# Side-chain swaps in a minibinder against a PaaI family thioesterase

The target was a PaaI family thioesterase from Rhodospirillales.

Target sequence: MIVQRPFYRHIGVVVMEAADGASLVRLEPMAETANIRGDVHGGAMATMLDAALVNAARSVLPEGSGAATVSLSINYLAPGQGTLMARGRVVRGGRSLVSAEATITDADGAVVAQAIGTLRAIAPKA

Starting binder: SPGGITPEEEKEIEKLSLEELKKELKRVFREEARAAREARKKGKELPLMAFSKRFWVIYRYMKEKS

The predicted pose of the binder on its target:
Amino acid sequence: MIVQRPFYRHIGVVVMEAADGASLVRLEPMAETANIRGDVHGGAMATMLDAALVNAARSVLPEGSGAATVSLSINYLAPGQGTLMARGRVVRGGRSLVSAEATITDADGAVVAQAIGTLRAIAPKA
Amino acid sequence: SPGGITPEEEKEIEKLSLEELKKELKRVFREEARAAREARKKGKELPLMAFSKRFWVIYRYMKEKS
């Protein structure tokens, strides 16, 4: 099940799909998310990457499970311009911890940012 | 699978409705994700990088029809 949060809408982030340890997140640029140079703000990209990690992790956990980000490490590699797409992927799953990675690319195929993270599994409510 | 898309394939994508494009985008994404998992199982490395040209063409038409 995909997790959409109201905060994502404010920054132009949409979780488009999550299944089988993979996730797809889109960011459309907005004036509110531009830095002083007009490029996508690093914070918006961080949110995009976190959404990709969380949704990839949830997709390999039992239905109704949550995933709380324990760590998120980001390398910003190029300016974020235009529509950005993130692909998230579980690297190693476990009952309590999930390791995942995510990469943002632009429409030209340039790698804009990469992340790795660990997420703690949260059991479904009874 | 090929990173390219033929003019015939693009023409067929252009004909799709918004709802059909949304479904096709998800299908292409899932198929590419599955292929990456299978390659990893066989000890091959796939870059966690760009989406295919087909993916981006579908997205472009989705955006135009939204």
């Amino acid at each position: 099940m995909i997790v959409q949060r109201p905060f994502y809408r404010h920054i132009g982030v949409v979780v488009m799909e999550a299944a089988d340890g993979a996730s797809l997140v889109r960011l459309e640029p907005m004036a509110e998310t531009a830095n002083i140079r007009g490029d996508v703000h690093g914070g918006a990209m961080a949110t995009m990457l976190d959404a990709a990690l969380v949704n990839a992790a949830r997709s390999v956990l039992p239905e109704g499970s949550g995933a709380a980000t324990v760590s998120l490490s980001i390398n910003y590699l190029a300016p974020g311009q235009g529509t950005l797409m993130a692909r998230g992927r579980v690297v190693r799953g476990g009952r309590s911890l999930v390791s995942a990675e995510a990469t943002i690319t632009d429409a030209d195929g340039a790698v804009v940012a990469q992340a790795i993270g660990t997420l703690r599994a949260i059991a479904p409510k009874a | 699978s090929p990173g390219g898309i033929t003019p015939e394939e693009e023409k067929e994508i252009e004909k799709l409705s918004l709802e059909e494009l949304k479904k096709e985008l998800k299908r292409v994404f899932r198929e590419e994700a599955r292929a990456a998992r299978e390659a990893r199982k066989k000890g091959k490395e796939l870059p966690l990088m760009a989406f295919s040209k087909r993916f981006w063409v579908i997205y472009r038409y989705m955006k135009e029809k939204s």

All structures and binding outcomes here were predicted by computation, and none was measured in an experiment.

## Design 1: K26N, L48Y, W56I

Binder Lys26 lay against target Glu17, Leu48 grazed target Arg87 and Arg89, and Trp56 covered target Thr83, Met85, Asp106 and Ala107. Predicted affinity decreased sharply, leaving the starting binder as the running best.

Asn26 and Tyr48 made only faint contacts, and Ile56 met only target Gly109. Vacating the tryptophan's patch probably hurt, although the swaps were not separated here.

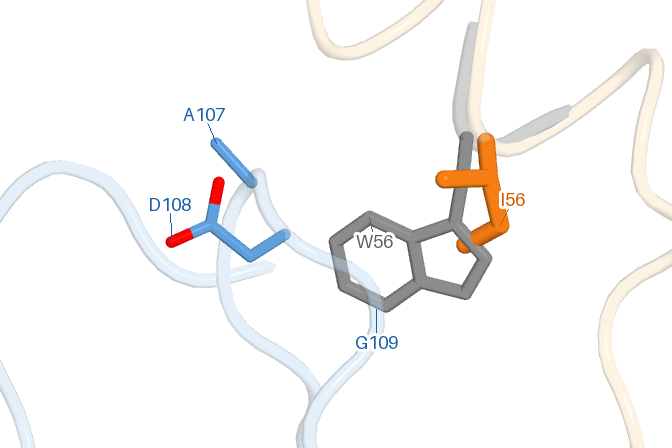
W56I near target Ala107, Asp108 and Gly109, with the old binder laid onto the new pose, the old side chain gray, the new one orange and target residues blue. These views use one predicted model apiece and draw its polar contacts as dashes; the discussion ignores those that don't recur across predictions.

## Design 2: L46H, Y59K, M62Y

Binder Tyr59 rested on target Met16, Arg26, Thr83 and Met85 and hydrogen-bonded to Glu28. Binder Leu46 and Met62 brushed target Arg89 and Met16, respectively. The design was far inferior by the score.

It could not be placed reliably on the target. Losing the tyrosine's broad ring and hydroxyl was a plausible cause.

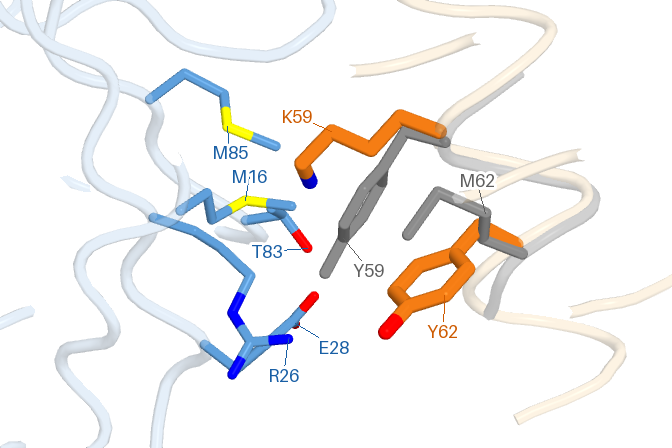
Y59K and M62Y laid onto the earlier pose, beside target Met16, Arg26, Glu28, Thr83 and Met85.

## Design 3: L25H, M49Q, Y59W

Binder Leu25 touched target Met16, Met49 skimmed target Arg87, Thr103 and Thr105, and Tyr59 hydrogen-bonded to target Glu28. Predicted affinity was lower than for the running best.

Trp59 kept the tyrosine's packing partners but lost that bond, while His25 and Gln49 made only glancing contacts. The missing hydroxyl or the weaker hydrophobic contact at position 25 may have been responsible.

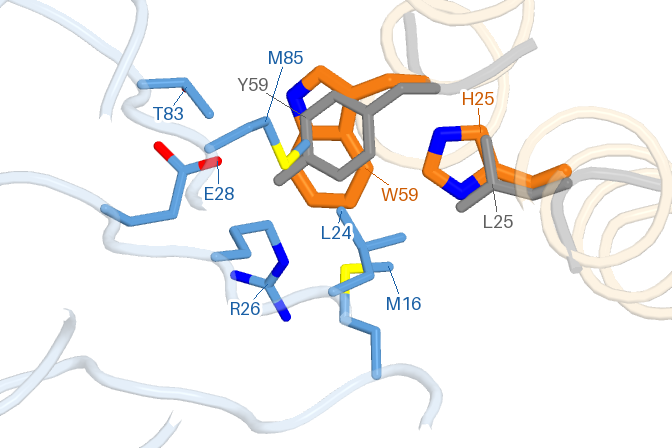
Y59W and L25H with target Met16, Leu24, Arg26, Glu28, Thr83 and Met85.

## Design 4: L48V, F55D, W56F

Binder Phe55 sat on target Leu24 and Met85, Trp56 covered the adjoining patch, and Leu48 grazed target Arg87 and Arg89. These swaps decreased predicted affinity.

Phe56 retained the tryptophan's partners and added target Thr105, Val48 made no lasting contact, and Asp55 formed a salt bridge with target Arg87. That charge pair may have been poor compensation for removing a ring from two hydrophobic side chains.

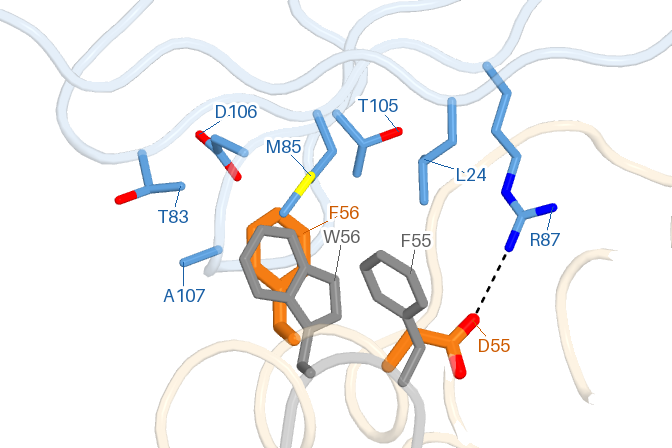
W56F and F55D with target Leu24, Thr83, Met85, Arg87 and Thr105 to Ala107.

## Design 5: L48Y

Leu48, in the binder's loop, lay at the fringe of target Arg87 and Arg89. Predicted affinity was essentially unchanged, and the swap was not kept.

Tyr48 settled against target Val111, apparently an even trade. This suggested that the loss in design 1 owed more to its other swaps.

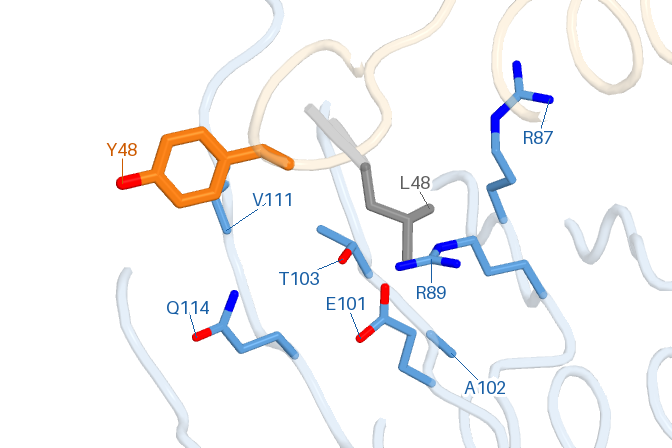
L48Y among target residues including Arg87, Arg89, Glu101, Thr103 and Val111.

## Design 6: M49L

Binder Met49, next along the loop, lightly touched target Arg87, Thr103 and Thr105. With leucine there, predicted affinity decreased.

Leu49 retained only a faint contact with target Thr105. Its branched shape may have fitted less easily, but such marginal contacts did not readily explain the loss.

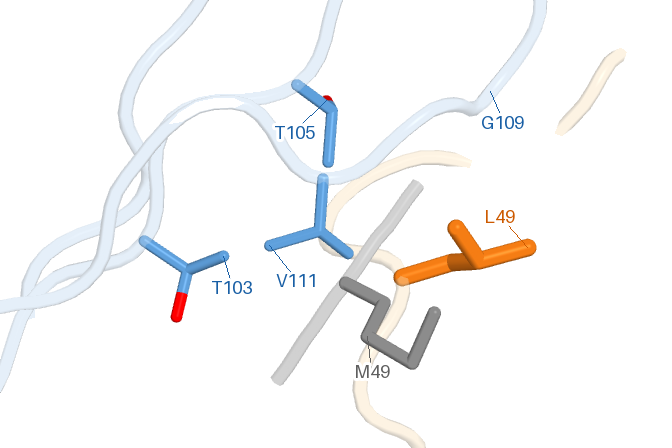
M49L with target Thr103, Thr105, Gly109 and Val111.

## Design 7: L25F, M49E, A50K

Binder Leu25 leaned on target Met16, while Met49 and Ala50 skimmed the surface around target Arg87 and Thr105. By the score, the design was inferior to the running best.

Phe25 added target Leu24, Glu49 lay against target Thr105 and Val111, and Lys50 found no stable partner. The added packing did not account for the outcome; partly burying an unpaired glutamate was one possible cost.

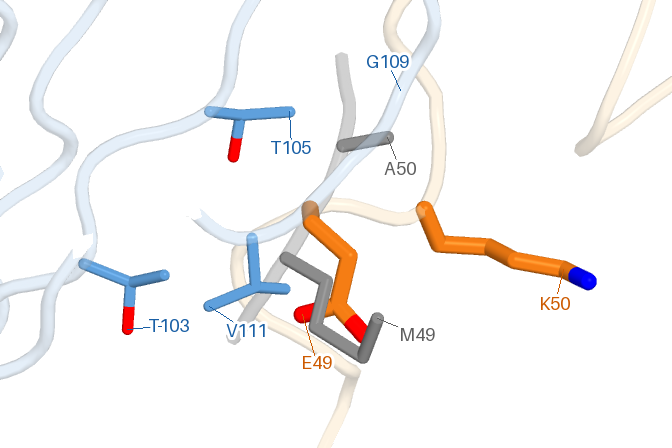
M49E and A50K with target Thr103, Thr105, Gly109 and Val111.

## Design 8: A33I, L46R, F51R

Binder Phe51 lay across target Leu24, Met85, Ala86 and Arg87. Binder Ala33 just reached target Ala22 and Arg87, and Leu46 grazed target Arg89. Predicted affinity came out lower.

Ile33 pressed against target Ala22, Arg46 held no contact, and Arg51 met only target Gly109. A positive charge probably suited the largely hydrophobic patch beside target Arg87 poorly, though that swap was not isolated.

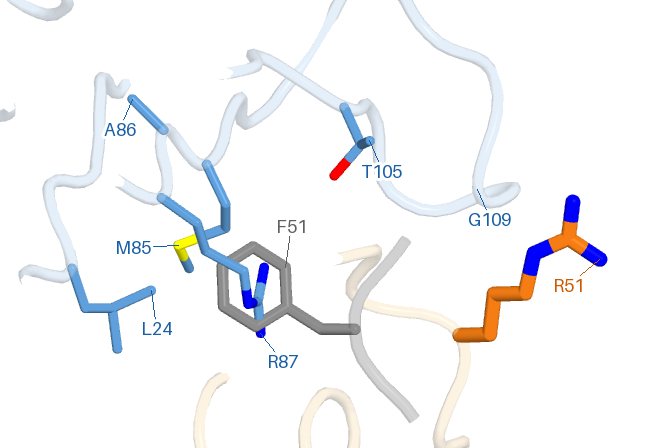
F51R with target Leu24, Met85, Ala86, Arg87, Thr105 and Gly109.

## Design 9: W56H

Trp56, on the binder's third helix, covered target Thr83, Met85, Asp106 and Ala107 without hydrogen-bonding to them. Predicted affinity increased, and this design became the running best.

His56 kept most of that packing, exchanging target Thr83 for Leu84. It also hydrogen-bonded to the backbone of target Thr105 and Asp106 and to the Thr105 side chain. The compact imidazole, whose nitrogens can donate or accept hydrogen bonds, likely matched the polar groups where this target strand turns into a loop. Elsewhere, binder Phe29 gained contact with target Ala18 and Ala19.

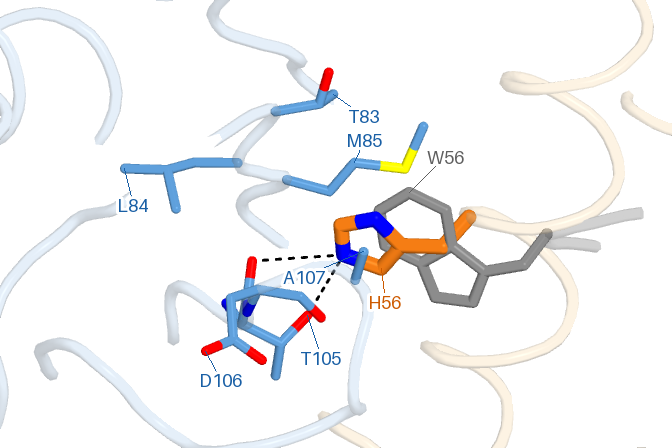
W56H with target Thr83 to Met85 and Thr105 to Ala107.

## Design 10: F29I, R40S, H56Y

Binder Phe29 spanned target Glu17 to Ala19, Ala22 to Leu24 and Arg87. Binder Arg40 hydrogen-bonded to the backbone of target Val90, and His56 to target Thr105 and Asp106. Predicted affinity was far lower than for the new running best.

No dependable binding arrangement emerged. Disturbing three separate attachment points at once was probably too much, and their shares remained unknown.

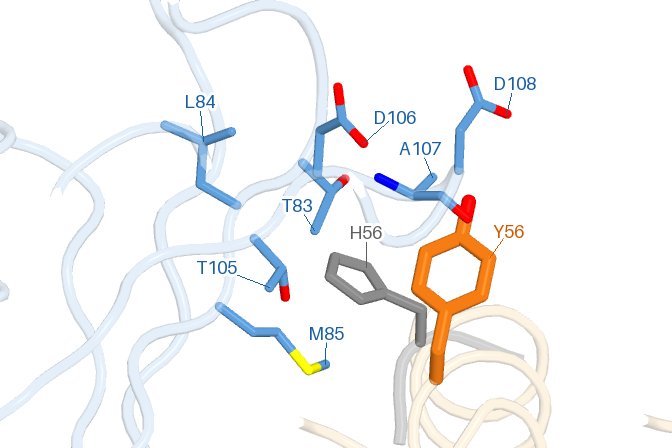
H56Y laid onto the earlier pose, near target Thr83 to Met85 and Thr105 to Asp108.

## Design 11: E32D, L46H, K63R

Binder Glu32 formed salt bridges with target Arg87 and Arg89, and the Leu46 backbone hydrogen-bonded to the latter. Binder Lys63 paired with target Glu28 and hydrogen-bonded to Thr83. A large decrease in predicted affinity followed.

Asp32 reached only target Arg87, His46 lost contact, and Arg63 kept only its salt bridge. Binder Leu48 also came away from target Arg89 and Glu101. A loosened hold around that arginine seemed the likeliest cause, suggesting that conserving charge was not enough.

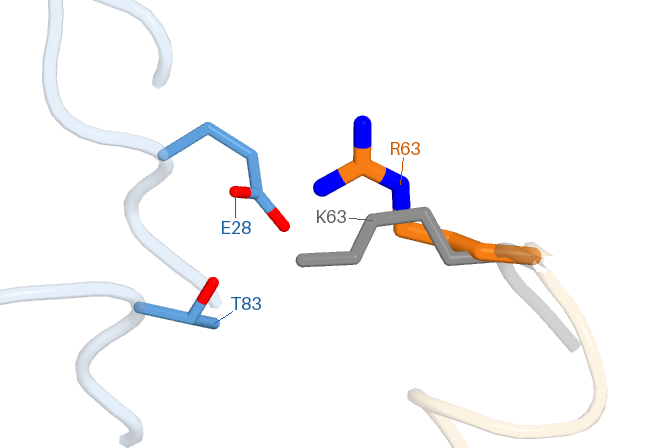
K63R with target Glu28 and Thr83.

## Design 12: F29M

Phe29, on the binder's second helix, bridged from the target strands around Ala19 and Leu24 to Arg87. The methionine version was inferior by the score.

Met29 kept most partners but lost target Leu24 and Arg87, and binder Arg40 and Leu46 lost their hydrogen bonds. A flat, rigid ring probably seated this helix better than a slim, flexible chain.

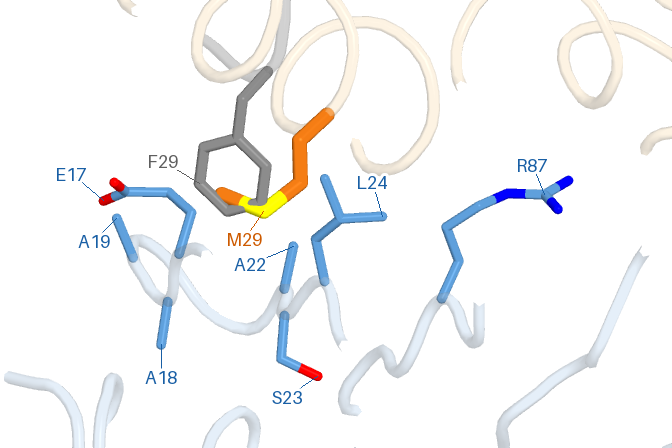
F29M with target Glu17 to Ala19, Ala22 to Leu24 and Arg87.

## Design 13: R30K, M49S, S52A

In the running best, binder Arg30 had no persistent contact, Met49 rested on target Val111, and Ser52 on target Thr105. Predicted affinity was higher, and all three swaps were carried forward.

Lys30 stayed free, Ser49 brushed target Thr105 and Val111, and Ala52 remained against that threonine. The backbone of binder Phe29 gained a hydrogen bond to target Arg87. Alanine may have steadied the third helix, or a smaller loop residue eased the fit, but no single swap could be credited.

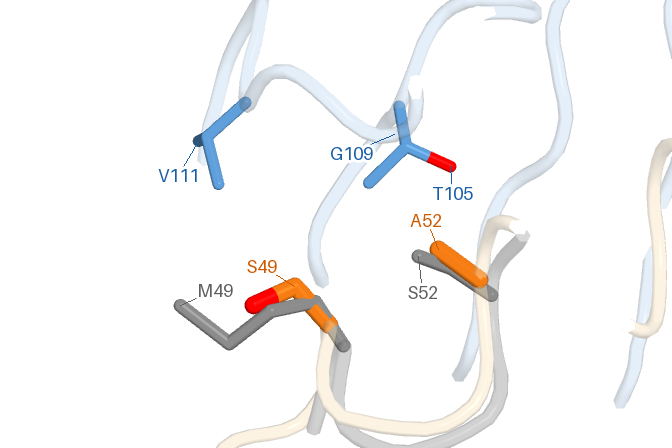
M49S and S52A with target Thr105, Gly109 and Val111.

## Design 14: A36R, E45R, K63D

Binder Ala36 touched target Arg89, Glu45 sat near the similarly charged target Glu101, and Lys63 engaged target Glu28 and Thr83. Relative to design 13, predicted affinity decreased.

Arg45 gained a salt bridge with target Glu101, but both new arginines lay close to target Arg89, and Asp63 faced target Glu28. Binder Glu32 also lost its bridge to target Arg89. The added repulsion likely outweighed the new pairing.

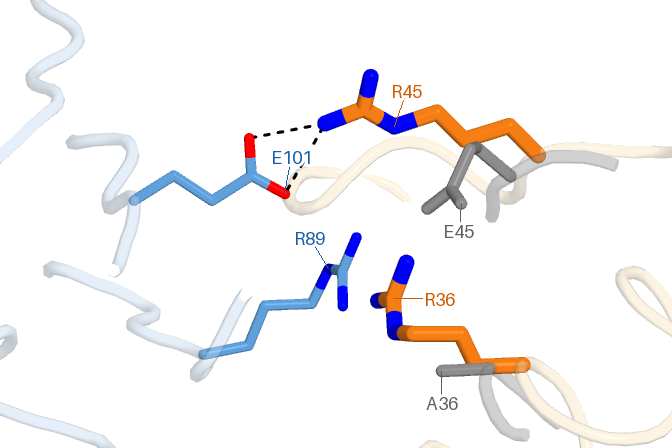
E45R and A36R with target Arg89 and Glu101.

## Design 15: R54K

Arg54, on the binder's third helix, had no regular partner on the target. The design was about level with the running best by the score and was not adopted.

Lys54 likewise stayed clear, so exchanging one positive residue for another presumably mattered little.

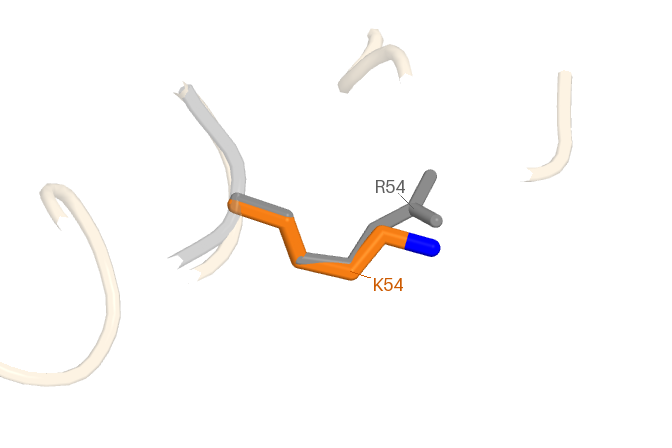
R54K, with no target residue close enough to draw.

## Design 16: Y61F

Binder Tyr61, farther along that helix, made no sustained contact with the target. Predicted affinity held about steady, and tyrosine was retained.

Phe61 also lay outside the interface, where the hydroxyl appeared dispensable.

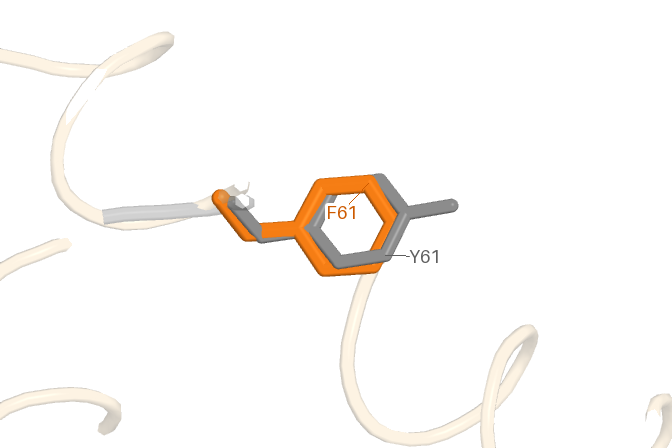
Y61F, with no target residue within drawing range.

## The final design: R30K, M49S, S52A, W56H

Design 13 was the best overall, with a confidently modelled interface and far higher predicted affinity than the starting binder.

Final sequence: SPGGITPEEEKEIEKLSLEELKKELKRVFKEEARAAREARKKGKELPLSAFAKRFHVIYRYMKEKS

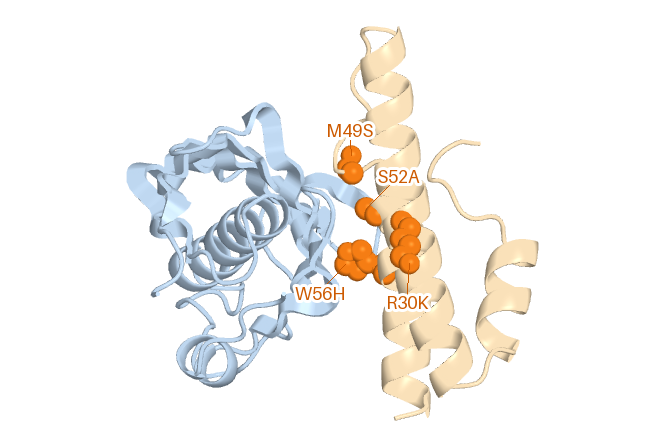
The whole final complex, with the target pale blue, the binder pale orange and side chains that differ from the start as orange spheres.

## What the predictions favored

The predictions favored aromatic rings over the target's strands. Binder Phe29, reaching target Leu24 and Arg87, was superior to methionine by the score. Combined swaps also pointed to keeping Phe51 and Phe55, and to Tyr59, which in the final design covered target Met16 and Met85 while hydrogen-bonding to Arg26 and Glu28. At binder position 56 they favored histidine, which combined packing with hydrogen bonds to target Thr105 and Asp106.

Around these rings, they favored complementary charges with suitable reach: binder Glu32 against target Arg87 and Arg89, and binder Lys63 against target Glu28. Binder Arg40, Leu46 and Leu48 held the region around target Arg89 and Val90. Small residues at binder positions 49 and 52 were favored as part of a group with Lys30, while conservative swaps at 54 and 61 made little difference.

The changes to avoid, inferred mostly from combined swaps, were putting charges in place of the interface rings, shortening binder Glu32, and setting like charges beside target Arg89 or Glu28.